Biochemist: A glutamine on a target helix stands out at this site, ringed by hydrogen-bonding side chains from our nanobody. The target is an Immunity protein 43 domain-containing protein from Capnocytophaga.

The target sequence: MVNMDIYQLTDDFAYKTFTIIGEKVEYITLNGQPLIGSWKEKQGEVYKNYDNKGKRDGFDARICGGLFVMEKEKAILFVQRTNVKAELLPFKIINVKKDFVFINILNIVKSINFEGISPIKLGELTRNNDLYFYEEAGENILFRDALYTNMLYCTKELENIINELDIKGLALKKVGKVAPLPVFPKERNIFNR

The starting nanobody: EVQLLESGGGEVQPGGSLRLSCAASGFTLSDYFMSWYRQAPGKQREWVSYITLSGSTYYAESVKGRFTISRDNAKNTLYLQMSSLRAEDTAVYYCAKNDIRDFEPFVGRIKLVWGQGTLVTVKP

A model of the two together, with the target as the first chain:
């Protein structure tokens, strides 16, 4: 698995997106903690006049700030095909005909290697899409990391499944690889004496 | 008792055709998502095709355009029509029923009920 690329599952920004609607603000967090026991169907709406979003109709799936949703039949196929442990939670987008669910991916892996590096260096690697992962990451087609439980990471194999099931609206962004954490040059001593 | 019985396997020349059948008993086939999988010797079982409750069909890239999944509700039978067969299609073929019916909240992995399989051999 050395040099296997690891991706973040994200939106295809050519497509329109949605928002959650209701009379009071509801914060929905999909982070691998079970929600099914108290879940009530949520409602959403596709934006009609959202200028900084894509304009293509007909998405099947979105991540939308960690709100992983998918058309219901495709969601069932996706969970079957990937063999992930997940919750499928009722969701209705009121201005489209498709039926949707939230997908709460339940597996959390300690997969990002940051041992012995500063928080500043970890932040730099994160911003530059240059994270280093343990081999356990490459053993999972789709997962959450213990450091960033609201993010969805995957291997390239997930893209094949997305294509096989004709799932529109998603993209993969490379964020790192399975590799040993290198020894980074230490910061130069700015007080040369 | 839920049972799935595959048939229709056999030997065929490259470029040939076969139709696999999967007779279902103990449940109504059209109420469930149905799949075909295959397993070549020494390899992992791989997904081949899927049919949804609404009748939508999906195919693995390696078989797209050559294989067709269908069902006959009157006979409670799932089919896989295979054409333009190649040596790499040699495998035991399984039909599978998932445990999800229509729209309902769910937690876990999708559980599959498998048939016993039928062998397809495409001569080199």
């Amino acid at each position: 698995m050395v040099n296997m690329d690891i991706y973040q599952l994200t939106d295809d920004f050519a497509y329109k997106t949605f928002t959650i609607i209701g009379e009071k603000v509801e914060y929905i967090t999909l982070n691998g903690q079970p929600l099914i026991g108290s879940w009530k169907e949520k409602q959403g709406e596709v934006y009609k006049n959202y200028d900084n979003k894509g304009k293509r109709d007909g998405f099947d799936a979105r991540i939308c700030g960690g709100l992983f949703v998918m058309e219901k039949e495709k969601a069932i196929l996706f969970v079957q095909r990937t063999n992930v442990k997940a919750e499928l939670l009722p969701f209705k987008i009121i201005n489209v005909k498709k039926d949707f669910v939230f997908i709460n991916i339940l597996n959390i892996v300690k997969s990002i290697n940051f041992e012995g590096i500063s928080p500043i260096k970890l932040g730099e690697l994160t911003r530059n899409n240059d994270l280093y992962f343990y081999e356990e990451a490459g053993e999972n087609i789709l997962f959450r990391d213990a450091l960033y439980t609201n993010m969805l990471y995957c291997t390239k194999e997930l893209e094949n499944i997305i294509n096989e099931l004709d799932i529109k609206g998603l993209a993969l962004k490379k964020v790192g690889k399975v590799a040993p954490l290198p020894v980074f040059p230490k910061e130069r001593n700015i007080f040369n004496r | 008792e839920v049972q799935l019985l595959e048939s229709g396997g056999g030997e065929v020349q490259p470029g040939g055709s076969l139709r696999l059948s999967c007779a279902a008993s103990g449940f109504t086939l059209s109420d469930y998502f149905m799949s075909w999988y295959r397993q070549a010797p020494g390899k992992q079982r791989e997904w081949v095709s899927y049919i949804t409750l609404s009748g939508s069909t999906y195919y693995a890239e390696s078989v797209k355009g050559r294989f067709t999944i269908s069902r006959d509700n009157a006979k409670n039978t799932l089919y896989l029509q295979m054409s333009s067969l190649r040596a790499e299609d040699t495998a035991v073929y399984y039909c599978a029923k998932n445990d999800i019916r229509d729209f309902e909240p769910f937690v876990g992995r999708i559980k599959l009920v498998w048939g016993q399989g039928t062998l397809v051999t495409v001569k080199p």

Structural biologist: That is the target's Gln80, counting sequentially along each chain rather than by an antibody scheme. Every structure and binding outcome we discuss is computed, and none comes from an assay.

Biochemist: Each step modifies the best design so far, our reference. Does the P105Y variant retain less affinity than the starting nanobody?

Structural biologist: No, it is predicted to hold more. In the binder's CDR3, Pro105 rests against the target's Ile36 and Pro90. Tyrosine keeps both and reaches target Trp39, packing against it and hydrogen-bonding to its backbone. That longer reach probably helps, though binder Glu61 also gains a backbone hydrogen bond to target Glu164. P105Y joins the reference.

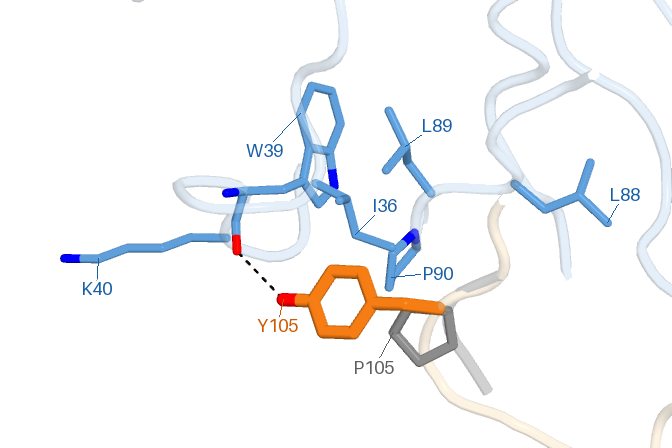
P105Y, with the old side chain gray, the new one orange, and target residues including Ile36, Trp39 and Pro90 blue. Throughout, dashed lines are the polar contacts of just the one model drawn; only those that persist from model to model count as bonds in the text.

Biochemist: Is L53N with G108S harmful or helpful?

Structural biologist: Very harmful, the predictions suggest. Binder Leu53, in CDR2, only grazes target Glu73, while Gly108 in CDR3 bonds backbone to backbone with Ala86 on a target strand. The variant cannot be placed reliably, so there are no new contacts to read, and neither swap can be blamed alone.

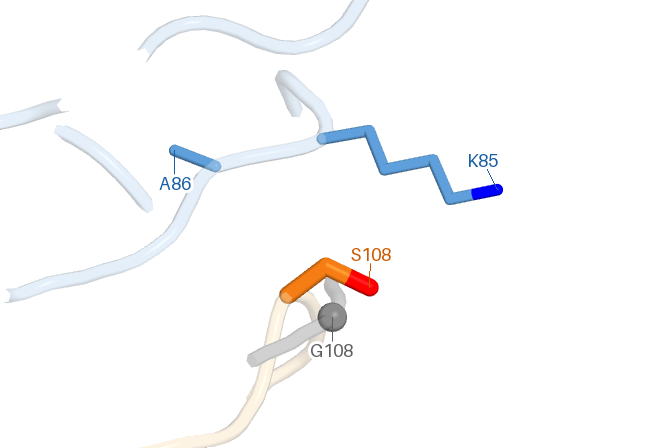
G108S beside target Lys85 and Ala86.

Biochemist: Does G108F by itself undermine what the reference does well?

Structural biologist: Yes, it badly undermines predicted binding, and again no trustworthy pose emerges. Glycine has no side chain and adopts backbone angles other residues resist. Either property could be what lets the loop lie against target Ala86.

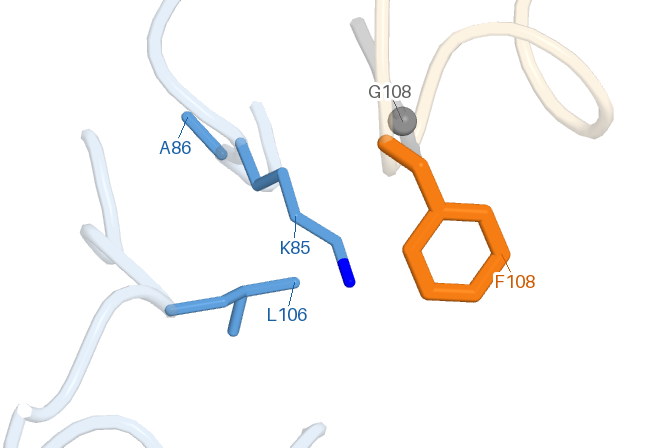
G108F with target Lys85, Ala86 and Leu106.

Biochemist: Is N98R an upgrade?

Structural biologist: No, a steep computed downgrade. Asn98, early in the binder's CDR3, hydrogen-bonds to target Gln80. Arginine may be too long or too charged for that space, but with no dependable placement for the variant, that remains an inference.

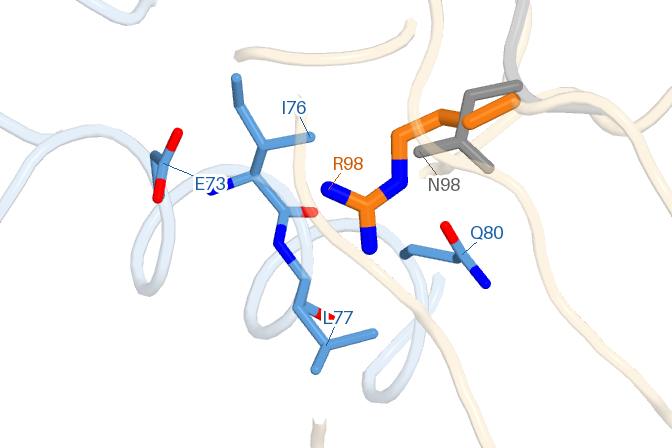
N98R laid onto the earlier design's pose, near target Glu73, Ile76, Leu77 and Gln80.

Biochemist: G108V with R109Y: keep or toss?

Structural biologist: Toss; modelled binding worsens sharply. Valine keeps the backbone bond to target Ala86 and leans on neighbouring Lys85. Binder Arg109 packs against that lysine and bonds to the backbone of target Asn83, whereas tyrosine merely skims that loop. Other CDR3 contacts go too, including Phe106's backbone bond to target Leu88, so the pair seems to unsettle the strand pairing.

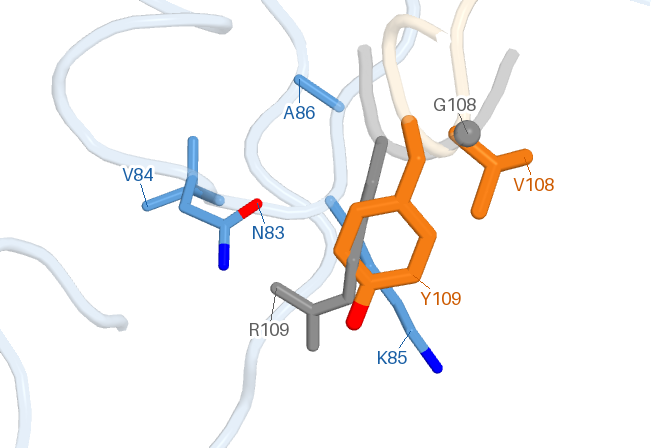
G108V and R109Y alongside target Asn83, Val84, Lys85 and Ala86.

Biochemist: Could F33Y give the binder a tighter hold?

Structural biologist: Yes, a tighter hold is predicted. Either ring at this CDR1 position lies against Glu73 and Ile76 on the target helix. The added hydroxyl shows no bond of its own, but binder Tyr50 gains one to that glutamate's backbone, so the benefit may be indirect. F33Y is carried forward.

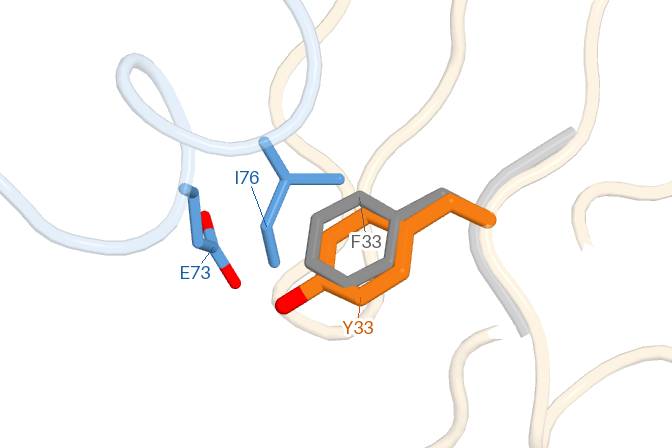
F33Y with target Glu73 and Ile76.

Biochemist: Does the I110L variant retain less affinity than the reference?

Structural biologist: Yes, far less, by prediction. Ile110 in CDR3 nestles against the target's Ile76, Val79 and Gln80, and leucine keeps only Gln80. Binder Phe103 also loses a backbone hydrogen bond to target Lys72. The isomers are similarly greasy, which points to shape: isoleucine branches nearer the backbone and apparently fits this helix better.

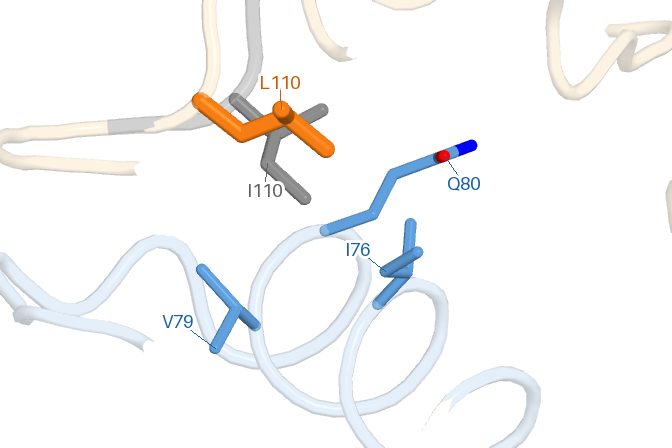
I110L against target Ile76, Val79 and Gln80.

Biochemist: Does E104L help or harm?

Structural biologist: Neither, apparently, in the computed comparison. Glu104 in CDR3 only brushes target Leu88 and Pro90, and leucine stays just as peripheral, with little to bury. The backbone bond from binder Phe103 to target Lys72 disappears without evident cost. The reference stands.

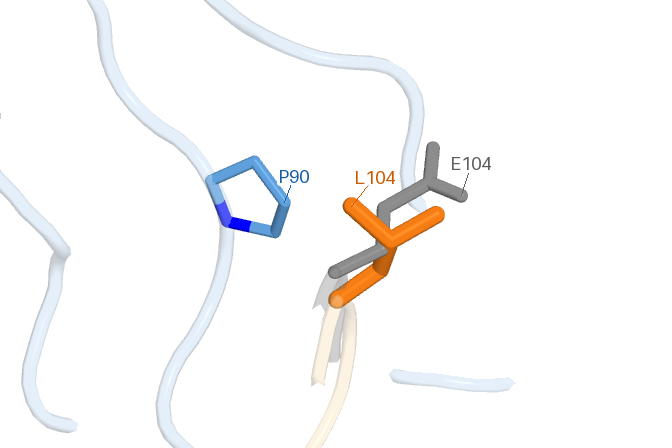
E104L near target Pro90.

Biochemist: Does F106V undermine the reference's strengths?

Structural biologist: Yes, it is expected to weaken binding. Valine preserves this CDR3 position's backbone bond and packing with target Leu88. However, binder Phe103 loses its contacts with target Lys72 and Ile76, and binder Arg109 comes close to the likewise positive target Lys85. The larger ring may brace the surrounding loop.

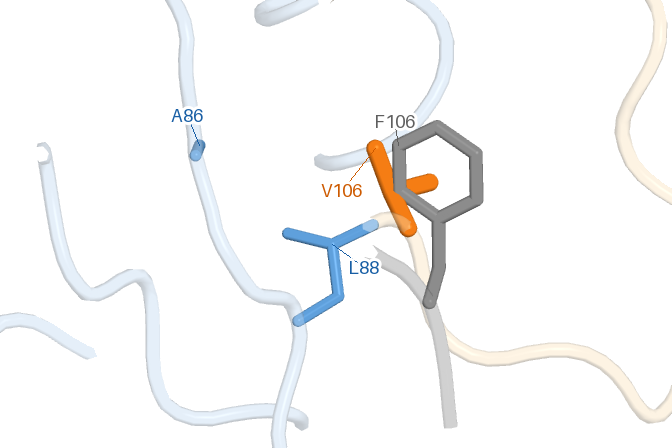
F106V with target Ala86 and Leu88.

Biochemist: Is S54T with G108A an upgrade?

Structural biologist: No, a large predicted downgrade, with no credible bound arrangement. Ser54 in CDR2 hydrogen-bonds to target Glu73 through both backbone and side chain, and threonine might disturb that. Alanine might crowd the approach to target Ala86, which would fit the other replacements of binder Gly108, but this step cannot separate the two.

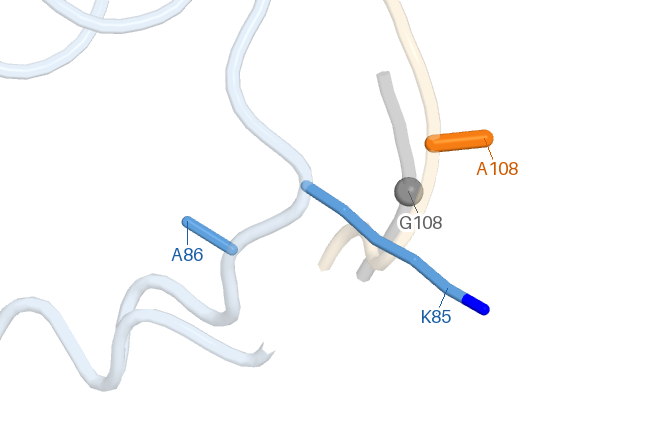
G108A next to target Lys85 and Ala86.

Biochemist: N98I with R109K: keep or toss, binding-wise?

Structural biologist: Keep; computed binding improves. In the current reference, binder Asn98 only lightly touches target Ile76 and Gln80. Isoleucine is similarly loose, though it may suit that partly hydrophobic surface. Binder Lys109 still packs against target Lys85 but lacks arginine's bond to Asn83.

Elsewhere, binder Tyr50 trades its bond to target Glu73 for one to Gln80 and gains packing on Leu165, while binder Tyr105 lets go of target Trp39. The credit belongs to the pair, and both enter the reference.

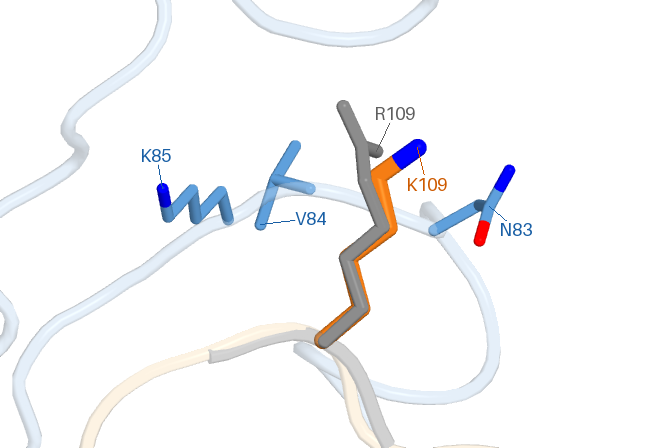
R109K beside target Asn83, Val84 and Lys85.

Biochemist: Could Y105I with L112Q tighten the hold?

Structural biologist: No, the modelled hold stays similar. Binder Tyr105 now packs only on target Ile36, and isoleucine adds Trp39, Leu89 and Pro90. Further along CDR3, glutamine rests on target Gln80 just as Leu112 does. The broader contact brings no net gain, so neither swap is adopted.

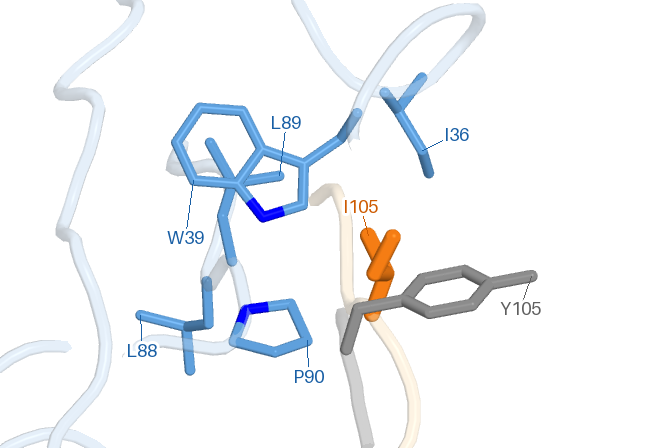
Y105I among target Ile36, Trp39, Leu88, Leu89 and Pro90.

Biochemist: Does a variant with L53K and I100G retain less affinity?

Structural biologist: No, its predicted affinity is higher, and it becomes the reference. Direct contacts hardly explain why: lysine, like leucine, just grazes target Glu73, and glycine gives up the faint touch of CDR3's Ile100 on target Ile76. A positive charge near the glutamate or a more pliable loop could help.

Around them, binder Tyr50 and Ile98 gain packing on target Arg81 and Gln80, respectively. Binder Tyr105 recovers its bond to target Trp39, while binder Phe103 loses its bond to target Lys72.

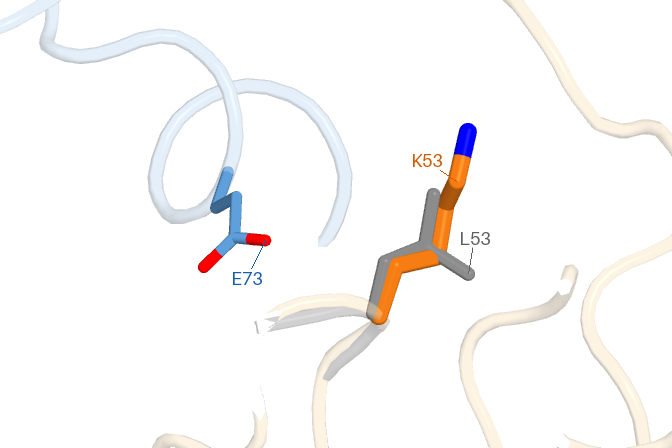
L53K near target Glu73.

Biochemist: Is F103Y harmful or helpful?

Structural biologist: Neither, going by the prediction. Both rings at this CDR3 position sit on target Ile76, and tyrosine also reaches Leu88. Binder Glu104 gains packing on target Pro90 but nears the like charge of target Glu41, so gains and costs may cancel. Phenylalanine stays.

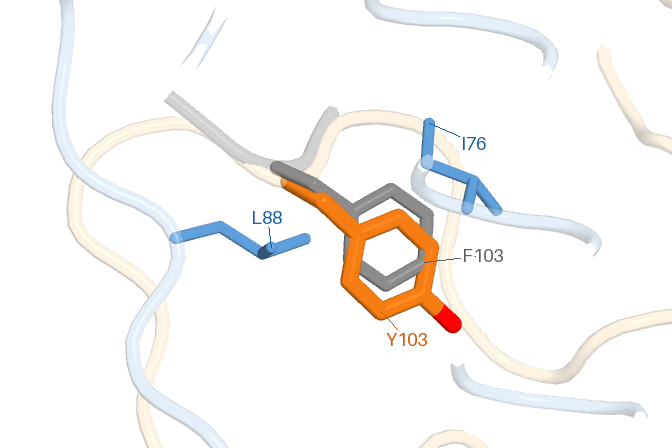
F103Y with target Ile76 and Leu88.

Biochemist: Does I110K undermine what the reference already has?

Structural biologist: Yes, severely, as modelled. Lysine makes a backbone hydrogen bond to target Gln80 but forfeits isoleucine's packing on Ile76, Val79 and Gln80. Binder Tyr37 and Tyr50 also lose their bonds to that glutamine. Charge probably suits this greasy patch poorly, and since leucine also fares badly, lost fit is the likely common cause.

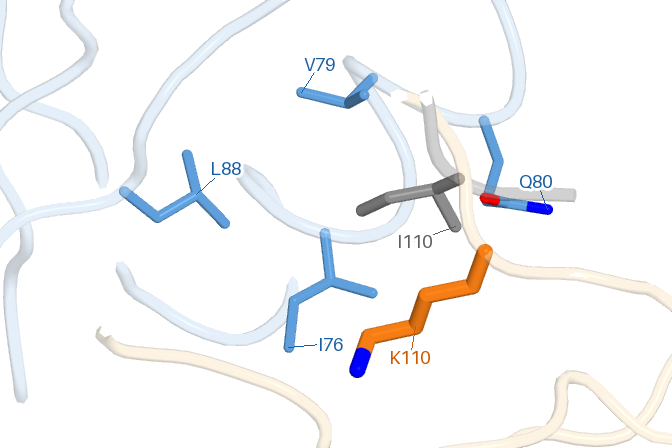
I110K with target Ile76, Val79, Gln80 and Leu88.

Biochemist: Is Y58A with Y59R an upgrade?

Structural biologist: No, a major downgrade in expected binding. Tyr58 in CDR2 spans the target's Lys74, Leu77 and Leu165, bridging two helices, whereas alanine scarcely reaches the surface. Binder position 59 only skims target Glu164 with either residue. Losing the bridging ring is a plausible cause, though the swaps are not tested apart.

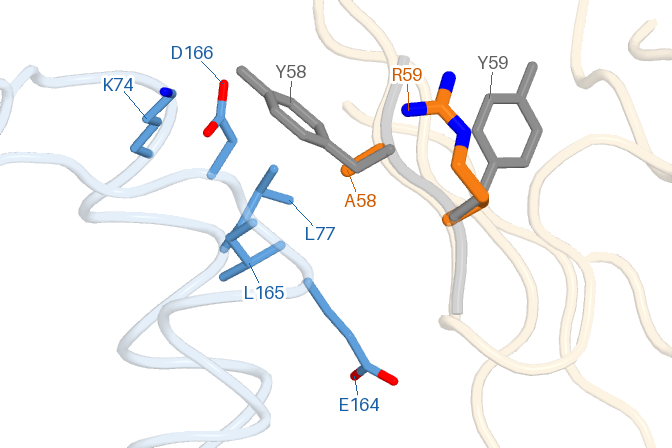
Y58A and Y59R with target Lys74, Leu77, Glu164 and Leu165.

Biochemist: Y33F with F103W: keep or toss?

Structural biologist: Either; predicted binding is about the same, so the reference stays. Binder Phe33 covers target Glu73, Ile76 and Leu77 as tyrosine does, and tryptophan adds target Leu88 to the existing Ile76 contact. The hydroxyl may matter less by now, or the swaps may offset each other.

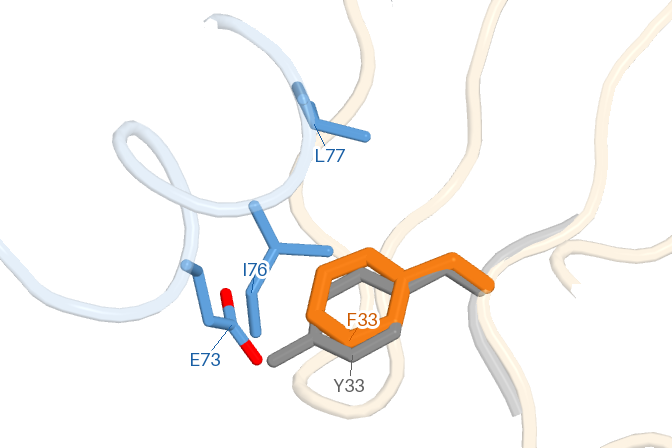
Y33F against target Glu73, Ile76 and Leu77.

Biochemist: Which design comes out best overall?

Structural biologist: The one carrying F33Y, L53K, N98I, I100G, P105Y and R109K. It is predicted to bind far better than the start, with a confidently modelled interface.

Its sequence: EVQLLESGGGEVQPGGSLRLSCAASGFTLSDYYMSWYRQAPGKQREWVSYITKSGSTYYAESVKGRFTISRDNAKNTLYLQMSSLRAEDTAVYYCAKIDGRDFEYFVGKIKLVWGQGTLVTVKP

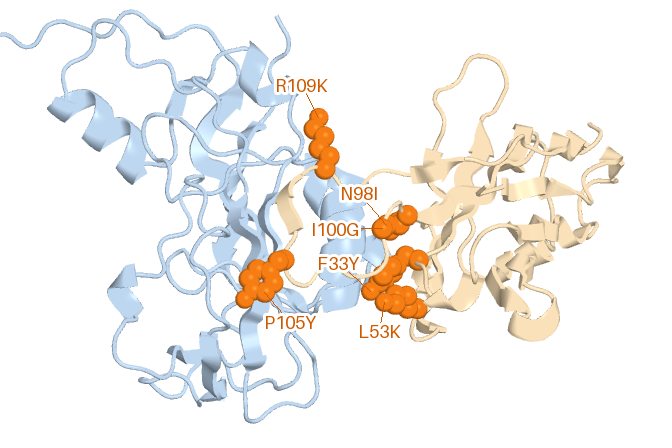
The whole final complex, with the target pale blue, the binder pale orange, and side chains that differ from the start as orange spheres.

Biochemist: So what does this target want from a binder?

Structural biologist: The predictions favor close-fitting hydrophobic and aromatic side chains along the target's Gln80 helix: isoleucine at binder position 110, with rings at 33, 50 and 58. Polar contacts frame that packing, as binder Tyr37 and Tyr50 bond to target Gln80, and binder Thr52 and Ser54 to target Glu73.

They also favor a CDR3 whose Phe106 and Gly108 pair their backbones with the target strand, and a side chain at 105, such as tyrosine, that can reach target Ile36 and Trp39. Binder position 103 accepts different aromatic rings, and 104 tolerates leucine. Ile98 with Lys109, and Lys53 with Gly100, are supported only as pairs.

The changes to avoid in the binder are replacing Gly108, putting arginine at 98, shrinking Phe106 or probably Tyr58, and exchanging Ile110 for lysine or even for something as similar as leucine.